# Designing a Binder for a Helicobacter GP-PDE Domain Protein: Replacements Worked Through One by One

Target, a GP-PDE domain-containing protein from Helicobacter (possibly one domain of it): MIIIGHKAIAYSSFVKITSIDEISSTNQSCIVWFDSSTFTQEEGLELAKHCCEYEVRYAVMIYTLSDLLLYAALLPQYLIIPKSVQHKAKQYQAIIEHYLLDCKLLCVIKSNAQLAKIAQMGIDGVIFKQVLDNIPSLQH

Starting binder, a 71-residue minibinder: GLTEYVELLLRRLVRRRERRAGRQRRRSGKLSPKQIEEIIEEFKEPMSDNPEDAEEVVSLFRLLLEIARRS

Structure prediction before any mutation:
Amino acid sequence: MIIIGHKAIAYSSFVKITSIDEISSTNQSCIVWFDSSTFTQEEGLELAKHCCEYEVRYAVMIYTLSDLLLYAALLPQYLIIPKSVQHKAKQYQAIIEHYLLDCKLLCVIKSNAQLAKIAQMGIDGVIFKQVLDNIPSLQH
Amino acid sequence: GLTEYVELLLRRLVRRRERRAGRQRRRSGKLSPKQIEEIIEEFKEPMSDNPEDAEEVVSLFRLLLEIARRS
Repeated sequence: MIIIGHKAIAYSSFVKITSIDEISSTNQSCIVWFDSSTFTQEEGLELAKHCCEYEVRYAVMIYTLSDLLLYAALLPQYLIIPKSVQHKAKQYQAIIEHYLLDCKLLCVIKSNAQLAKIAQMGIDGVIFKQVLDNIPSLQH
Repeated sequence: GLTEYVELLLRRLVRRRERRAGRQRRRSGKLSPKQIEEIIEEFKEPMSDNPEDAEEVVSLFRLLLEIARRS
């Protein structure tokens, strides 16, 4: 199981983006990510298409099966589901495996107490919420 | 627009389905109505416990099915 944000396990930094222009200011060692719900479906897919075309490592938070499939075709490193969608996680994982989609599914968790439950579901992995909330501080 | 992303998805699903069947034949450039219909039927079975999600996805594919039938 993939575990992102656990203190004992090395992981890449995640940088939230809201536009293509913000990608150029990110380190190549980072994974950029965005929340699909903050865009129209077409706008989010255009951002993902840019990442796919320029080989930018990226992740997308998704809320529906249609978005899971549409984004998966654009080769994100991760698809992230929030707690509100977690009840569909086994179904989403089964579809990813059935169609051999080349992306990993992550459930958002807040604490180690949730790890055993998610591990029993057979999901690809988890990401701690603080990793996604660690937006670079706007200083000054 | 959205149509291009739905088409990309369908092309990948058709290719995955053909590879699972052990067929890697000639690559035609155009999705046939039959290929799209087969993908639609595949989604209904694994989604029987969640019909609203299945219908959402099938609605995307039906848009492309209409386009394919007109060409």

All structures and binding outcomes here are computed predictions, not measurements.

## The site

The modelled site is mostly helical. Target Leu65, Leu69, Leu70, Ala73 and Leu74 form a greasy centre. Glu42, Glu46 and Lys49 lie toward one side, Lys88, Gln91 and Ile95 toward another, and His98, Tyr99 and Asp102 add polar and aromatic groups.

The binder covers it with three helices. In helix 1, Tyr5, Leu8, Leu9 and Leu13 pack on the target while Glu4 pairs with Lys49. Helix 2 supplies Glu42, Phe43 and Met47, the following loop Asn50, and helix 3 Asp53, Glu56 and Val57.

Each candidate below starts from the baseline, the best design so far. What does each replacement do?

## Glu42Asp

Binder Glu42, in helix 2, hydrogen-bonds to target Tyr99. What happens when its side chain is shortened but keeps its charge?

Result: the candidate is a better predicted binder, and Asp42 joins the baseline. Yet Asp42 comes only marginally near Tyr99, and the hydrogen bond is gone. Binder Pro46 gains packing on Ile95, but these contacts don't clearly explain the gain.

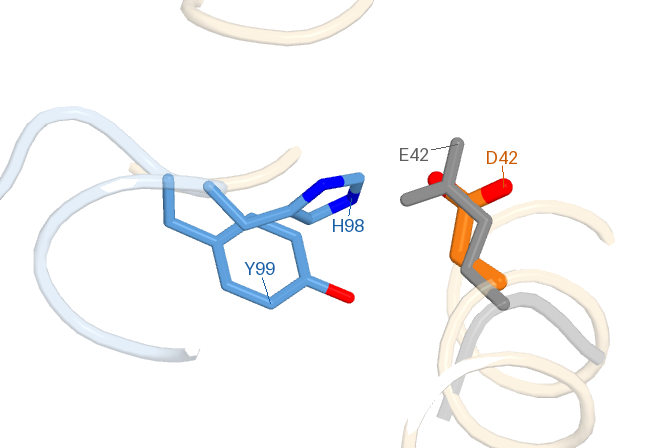
Glu42Asp in close-up, with the old side chain in gray, the new one in orange, and target His98 and Tyr99 in blue. Throughout, dashed lines are the polar contacts of just the one model drawn; the text counts only contacts that most of the models share.

## Tyr5Thr + Asn50Gln

Tyr5 sits in helix 1 and Asn50 in the loop after helix 2. Can a small side chain replace the first, and a longer amide the second?

Result: this pair makes a poorer predicted binder, so the baseline stands. Tyr5 packs on target Leu45, Glu46, Lys49 and Leu74; Thr5 reaches only Leu70 and Leu74. Gln50 still packs on Gln91, as Asn50 does. Leu8 also loses Leu74, and Met47 loses Ile95. The smaller Thr5 probably covers too little surface, though the two replacements are not separated.

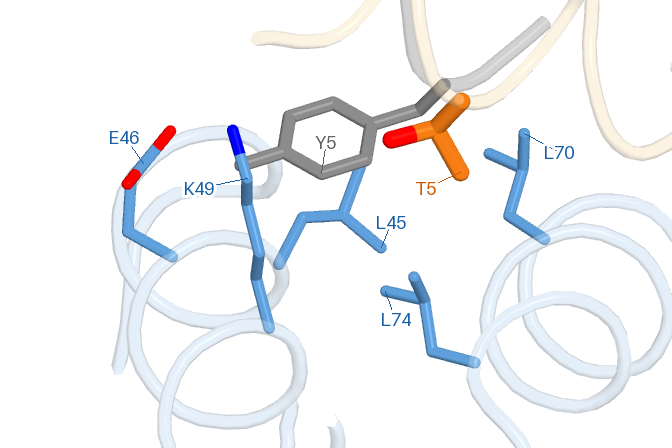
Tyr5Thr in close-up, with target Leu45, Glu46, Lys49, Leu70 and Leu74.

## Asp53Asn + Val57Asp

Both residues sit in helix 3. What if the charge leaves position 53 and a new one appears at 57?

Result: a far poorer predicted binder; the baseline is unchanged. In the baseline, Asp53 forms a salt bridge with target Lys88 and packs on Leu65, while Val57 packs on Leu65, Ser66 and Leu69. The candidate has no reliable modelled placement, so its contacts can't be read. One likely factor is a charged Asp57 facing a largely greasy patch, but the loss of charge at 53 may contribute.

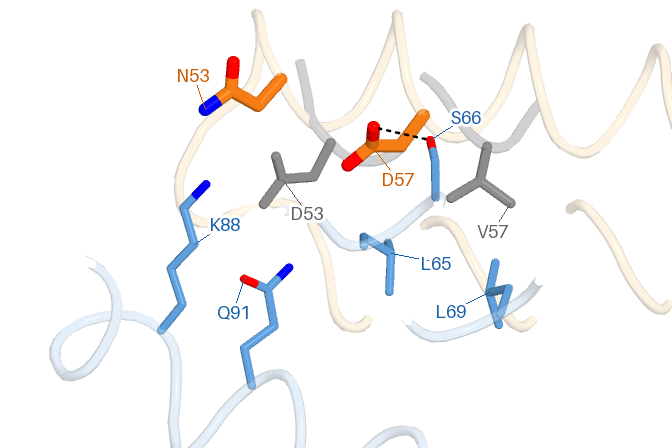
Asp53Asn and Val57Asp in close-up, with target Leu65, Ser66, Leu69, Lys88 and Gln91.

## Pro46Val + Asp53Tyr

Pro46 lies in helix 2, packing on target Ile95. Asp53 is back in place, paired with Lys88. Can an aromatic ring stand in for that charge while Val replaces Pro?

Result: the candidate is a far better predicted binder, and both replacements are carried forward. Val46 keeps Ile95 and adds His98. Tyr53 gives up the salt bridge but packs on Lys88 and Gln91. Asp42 now hydrogen-bonds to His98 and Tyr99. The added packing may help, but the pair can't be split.

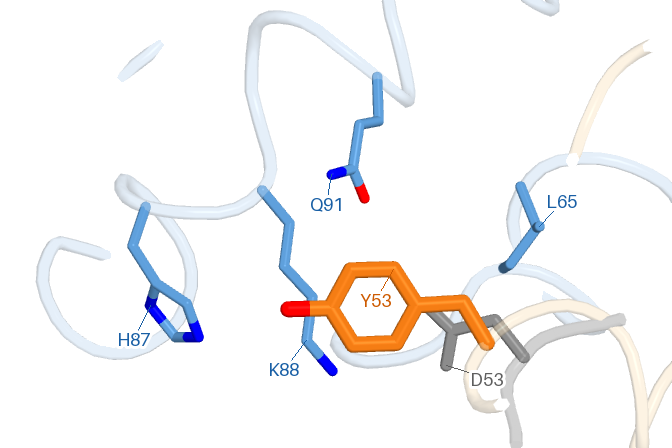
Asp53Tyr in close-up, with target Leu65, His87, Lys88 and Gln91.

## Gly1Asn + Met47Leu

Gly1 is at the binder's loose start, marginally near target Glu42. Met47, in helix 2, packs on Leu65 and Ile95. Does either position reward a new side chain?

Result: about equal to the baseline as a predicted binder, so nothing is carried forward. Asn1 gains a hydrogen bond from its backbone to Glu42, and Leu47 adds Gln91 to its packing. Against that, Phe43 loses Leu65 and Asn50 loses Gln91. Leu and Met are both greasy and similar in size, which may be why little changes.

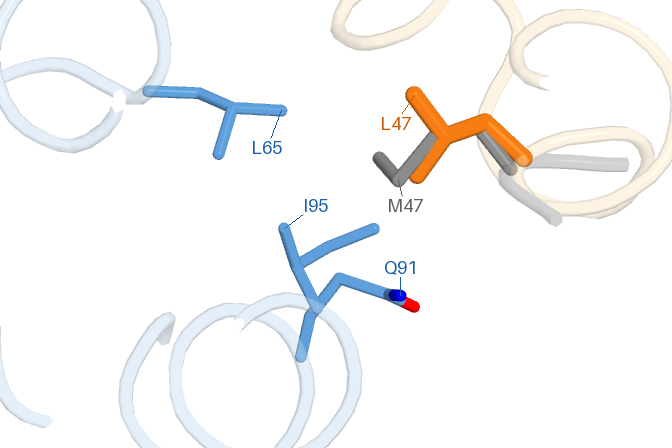
Met47Leu in close-up, with target Leu65, Gln91 and Ile95.

## Asp49Gly + Arg62Glu

Asp49 is in the loop before helix 3 and Arg62 is within that helix. Neither has a steady contact with the target. Can such positions matter?

Result: they can, since the candidate is a better predicted binder and both replacements enter the baseline. Gly49 and Glu62 don't touch the target steadily either, so contacts leave the gain unexplained.

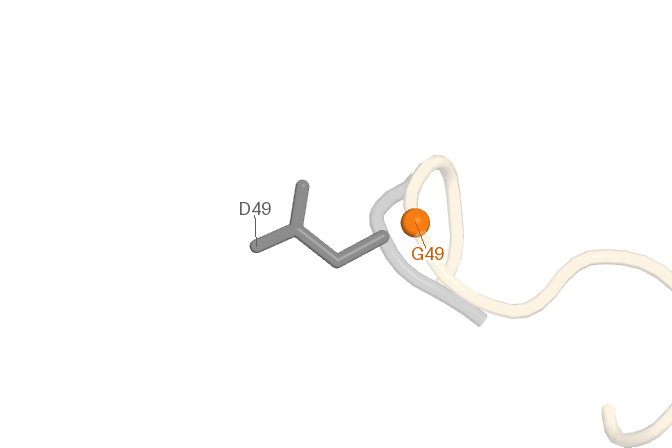
Asp49Gly in close-up, where no target residue is close enough to be drawn.

## Tyr5Phe + Leu9Tyr

Both residues face the target from helix 1. What if Tyr5 loses its hydroxyl and Leu9 becomes a bulky aromatic?

Result: a far poorer predicted binder, and the baseline stays. There, Tyr5 packs on Leu45, Glu46, Lys49 and Leu74, and Leu9 on Leu69 and Leu70. The candidate's interface isn't modelled reliably enough to compare. Tyr9 may be too large for the space Leu9 fills, but Phe5 can't be cleared of blame.

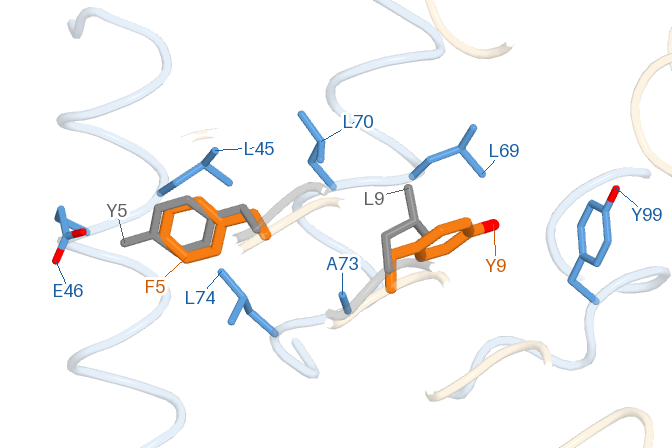
Tyr5Phe and Leu9Tyr in close-up, with target Leu45, Glu46, Leu69, Leu70, Ala73, Leu74 and Tyr99.

## Arg16Ala + Met47Ala + Asn50Leu

Two side chains are cut to Ala, in helix 1 and helix 2, while the loop gains a greasy one. Do these changes balance?

Result: as a predicted binder, the candidate roughly matches the baseline, which is kept. Arg16 loses a salt bridge with target Asp102 and a hydrogen bond to the backbone of Leu100. Ala47 is only marginally near Leu65 and Ile95. Leu50, however, packs on Lys88 and Tyr92 as well as Gln91, which may offset the losses.

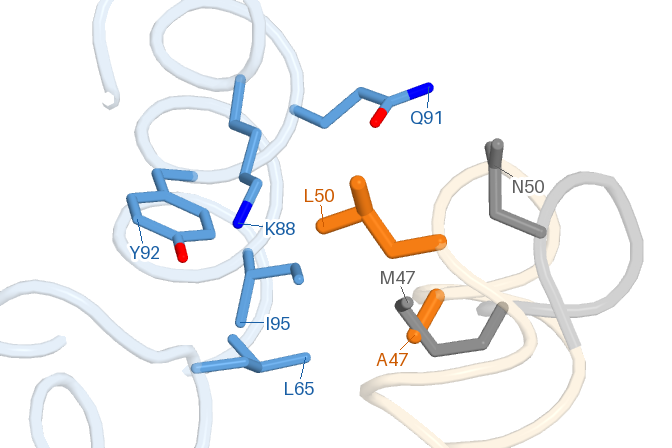
Met47Ala and Asn50Leu in close-up, with target Leu65, Lys88, Gln91, Tyr92 and Ile95.

## Gly1Ser

Does a small polar side chain at the first residue find anything to do?

Result: no real change in predicted binding, and Gly1 stays. Like Gly1, Ser1 is only marginally near target Glu42, consistent with a position of little influence.

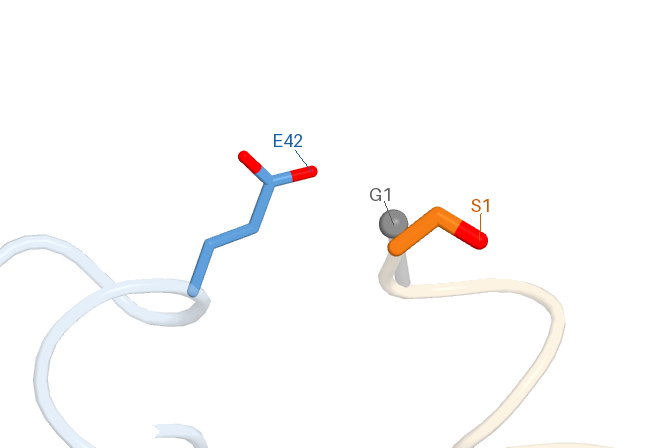
Gly1Ser in close-up, with target Glu42.

## Phe43Ile + Met47Ser + Asn50Leu

Phe43 and Met47 are neighbours on the target-facing side of helix 2. What if the first loses its ring and the second turns small and polar, with Leu at 50?

Result: the candidate is a far poorer predicted binder, so the baseline holds. Phe43 packs on Leu65, Leu69 and Tyr99, but Ile43 keeps only Tyr99. Ser47 has no steady contact, and Leu50 packs only on Gln91. Lost greasy surface is the likely reason, shared between 43 and 47 in unknown proportion.

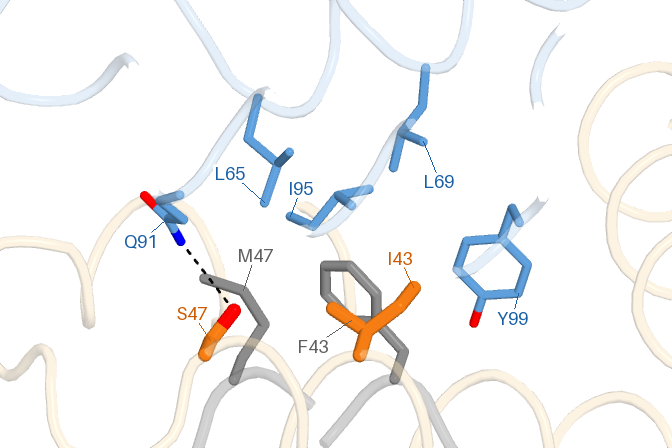
Phe43Ile and Met47Ser in close-up, with target Leu65, Leu69, Gln91, Ile95 and Tyr99.

## Leu8Pro

Leu8 lies within helix 1 and packs on target Ala73 and Leu74. Will Pro serve there?

Result: it gives a poorer predicted binder, and Leu8 remains. Pro8 has no steady contact with the target. Arg12 gains a salt bridge with Asp102 but loses its hydrogen bond to the backbone of Ala73. Pro generally disrupts helices, which probably adds to the lost packing.

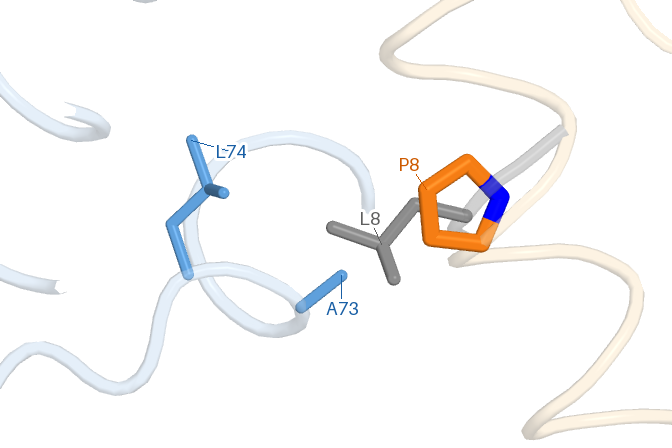
Leu8Pro in close-up, with target Ala73 and Leu74.

## Tyr5His + Ser71Gln

Position 5 now receives a smaller, more polar ring, while Ser71, at the far end of the chain, has no steady target contact. Is the ring enough?

Result: predicted binding is poorer, and the baseline is retained. His5 gains a hydrogen bond to target Glu46 and packs on Leu45 and Lys49, but loses Leu74. Glu4 also loses its salt bridge with Lys49. The weaker greasy packing of His5 may matter; Gln71 makes no steady contact, though its effect isn't isolated.

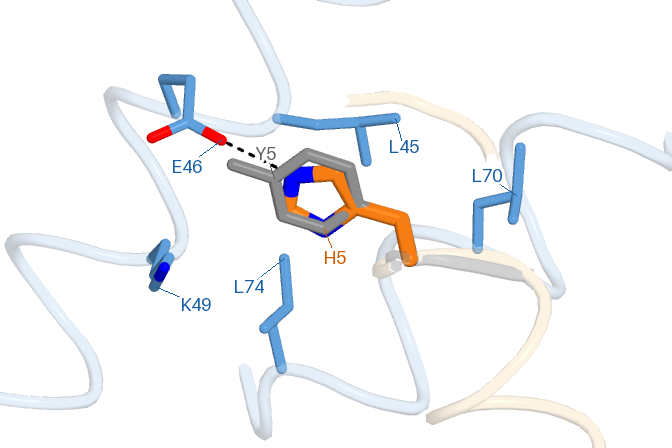
Tyr5His in close-up, with target Leu45, Glu46, Lys49, Leu70 and Leu74.

## Met47Ala + Tyr53Glu

Position 53 changes again, from ring to negative charge, as Met47 shrinks. Which matters more, the surface lost or the charge gained?

Result: the candidate is a better predicted binder, and Ala47 and Glu53 join the baseline. Ala47 is only marginally near Leu65 and Ile95. Glu53 forms a salt bridge with target Lys88, hydrogen-bonds to Tyr92 and to the backbone of Leu65, and packs on Thr64, Leu65, Lys88 and Tyr92. Its charge suits Lys88, a plausible source of the gain.

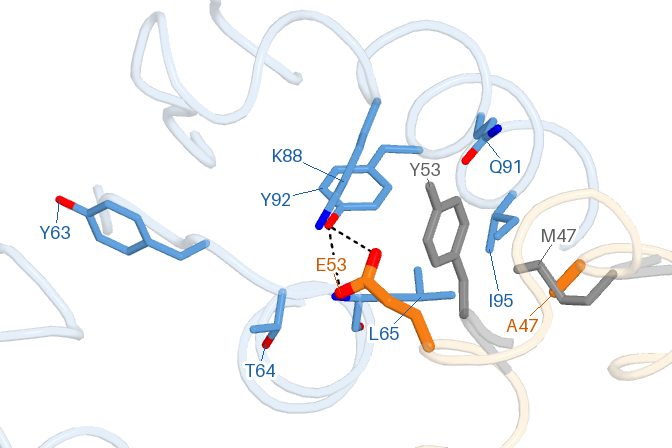
Met47Ala and Tyr53Glu in close-up, with target Tyr63, Thr64, Leu65, Lys88, Gln91, Tyr92 and Ile95.

## Tyr5Phe + Phe43Tyr

One hydroxyl leaves position 5 and another arrives at 43. Is this an even exchange?

Result: it is not, for the candidate is a poorer predicted binder and the baseline stays. Phe5 packs on Leu45, Glu46, Lys49 and Leu74, so its packing is not reduced. Tyr43 keeps Leu65, Leu69 and its backbone hydrogen bond to Tyr99, but loses packing on Tyr99. Glu4 also comes near the like-charged Glu46, which may be unfavourable.

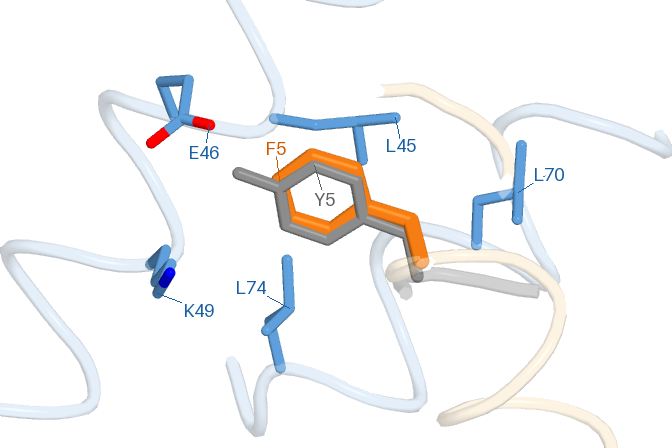
Tyr5Phe in close-up, with target Leu45, Glu46, Lys49, Leu70 and Leu74.

## Arg12Tyr + Arg16Gly + Asn50Leu

Helix 1 loses two positive charges, one to an aromatic and one to no side chain at all, and Leu50 returns. Can the interface afford it?

Result: it can; this is a better predicted binder, and all three replacements are carried forward. Arg12 packs on target Ala73 and Leu75, while Tyr12 adds Ala72, Leu101 and hydrogen bonds to Asp102 and its backbone. Gly16 is only marginally near Tyr99 and Leu100. Leu50 packs on Lys88, Gln91 and Tyr92. The wider contacts at 12 and 50 may outweigh the loss at 16.

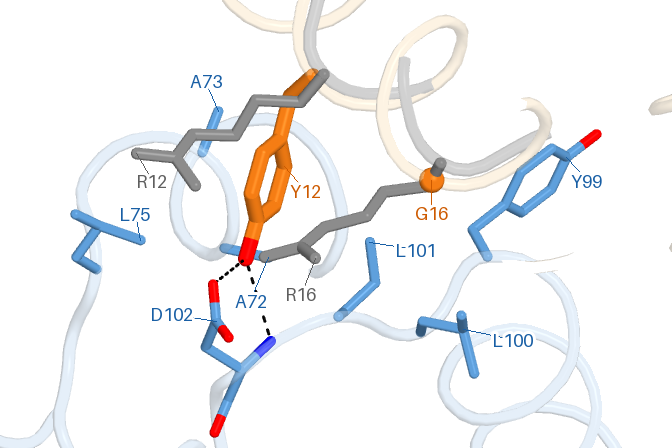
Arg12Tyr and Arg16Gly in close-up, with target Ala72, Ala73, Leu75, Tyr99, Leu100, Leu101 and Asp102.

## Leu13Trp + Asp42Glu

Leu13, in helix 1, packs on target Tyr99. What if it becomes a large aromatic while position 42 returns to Glu?

Result: a far poorer predicted binder, leaving the baseline as it is. Trp13 adds Leu69 to its packing, but Leu8 loses Ala73, Leu9 loses Leu70 and Arg17 loses Tyr99. Glu42 keeps a hydrogen bond to His98 but loses the one to Tyr99. The bulk of Trp13 may disturb its neighbours, though Glu42 may share the cost.

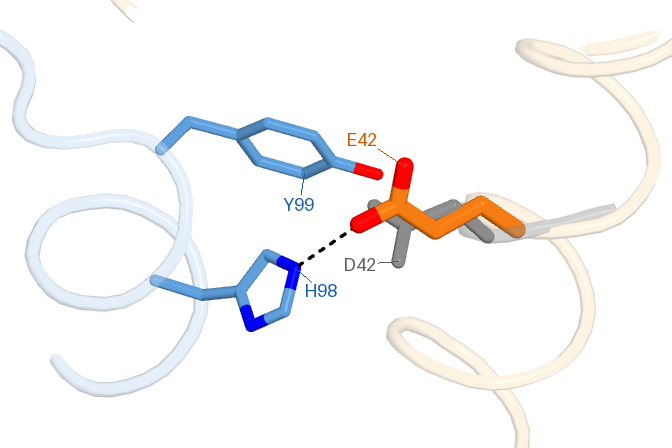
Asp42Glu in close-up, with target His98 and Tyr99.

## Arg19Met + Leu50Met

Arg19 is at the margin of the interface, and Leu50 is well packed. Does a flexible greasy side chain suit either place?

Result: about as good a predicted binder as the baseline, which is kept. Met19 is still marginal, near Leu100. Met50 exchanges Lys88 for Leu65 and keeps Gln91 and Tyr92. Similar greasy character at 50 fits the small effect.

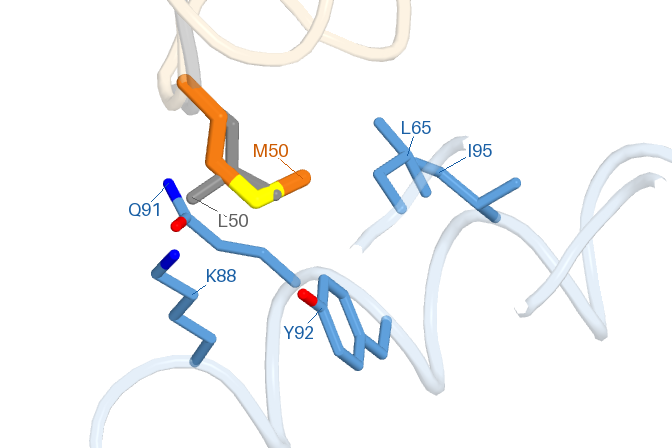
Leu50Met in close-up, with target Leu65, Lys88, Gln91, Tyr92 and Ile95.

## Arg20Lys

Arg20, in helix 1, hydrogen-bonds to the backbone of target His98 and packs on His98 and Leu100. Is its positive charge enough?

Result: the two are nearly level as predicted binders, and Arg20 stays. Lys20 keeps the backbone hydrogen bond and gains one to His98 itself, but loses the packing. These changes may cancel.

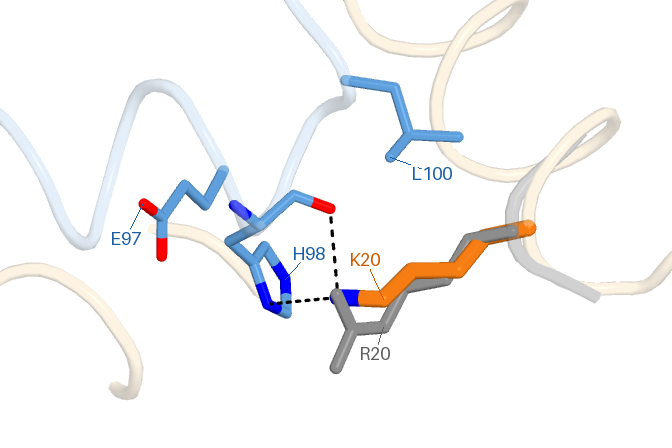
Arg20Lys in close-up, with target Glu97, His98 and Leu100.

## The overall best

The last baseline, with Tyr12, Gly16, Asp42, Val46, Ala47, Gly49, Leu50, Glu53 and Glu62, is the overall best and a far better predicted binder than the start: GLTEYVELLLRYLVRGRERRAGRQRRRSGKLSPKQIEEIIEDFKEVASGLPEEAEEVVSLFELLLEIARRS

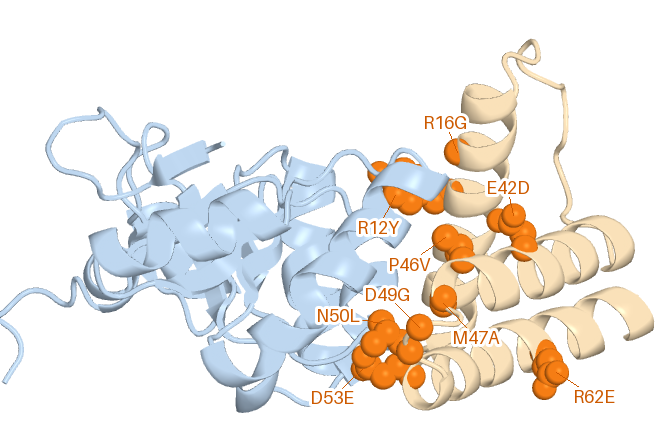
The whole final complex, with the target in pale blue, the binder in pale orange, and the side chains that differ from the start as orange spheres.

## What this target wants from a binder

The predictions favor a greasy face on helix 1. Leu8, Leu9 and Leu13 cover Leu69, Leu70, Ala73, Leu74 and Tyr99, and Tyr5 adds an aromatic beside Leu45, Lys49 and Leu74. Every candidate that changes position 5 does worse, though always with a partner. Pro at 8 is best avoided; larger aromatics at 9 and 13 look risky, but were tried only in combination.

At 12, Tyr appears to suit the Ala73 and Asp102 region. At 20, Arg and Lys serve about equally.

On helix 2, the predictions favor Asp at 42, near His98 and Tyr99, and Phe at 43, over Leu65 and Leu69. Val46 fits beside Ile95 and His98. Position 47 tolerates Leu or Ala within mixed candidates, while Ser appears only in a much poorer one. At 50, Leu or Met can cover Gln91 and Tyr92.

On helix 3, Glu53 answers the charge of Lys88, and Val57 should probably stay greasy over Leu65, Ser66 and Leu69. Positions 49 and 62 remain a caution: predicted binding can shift with no contact to explain it.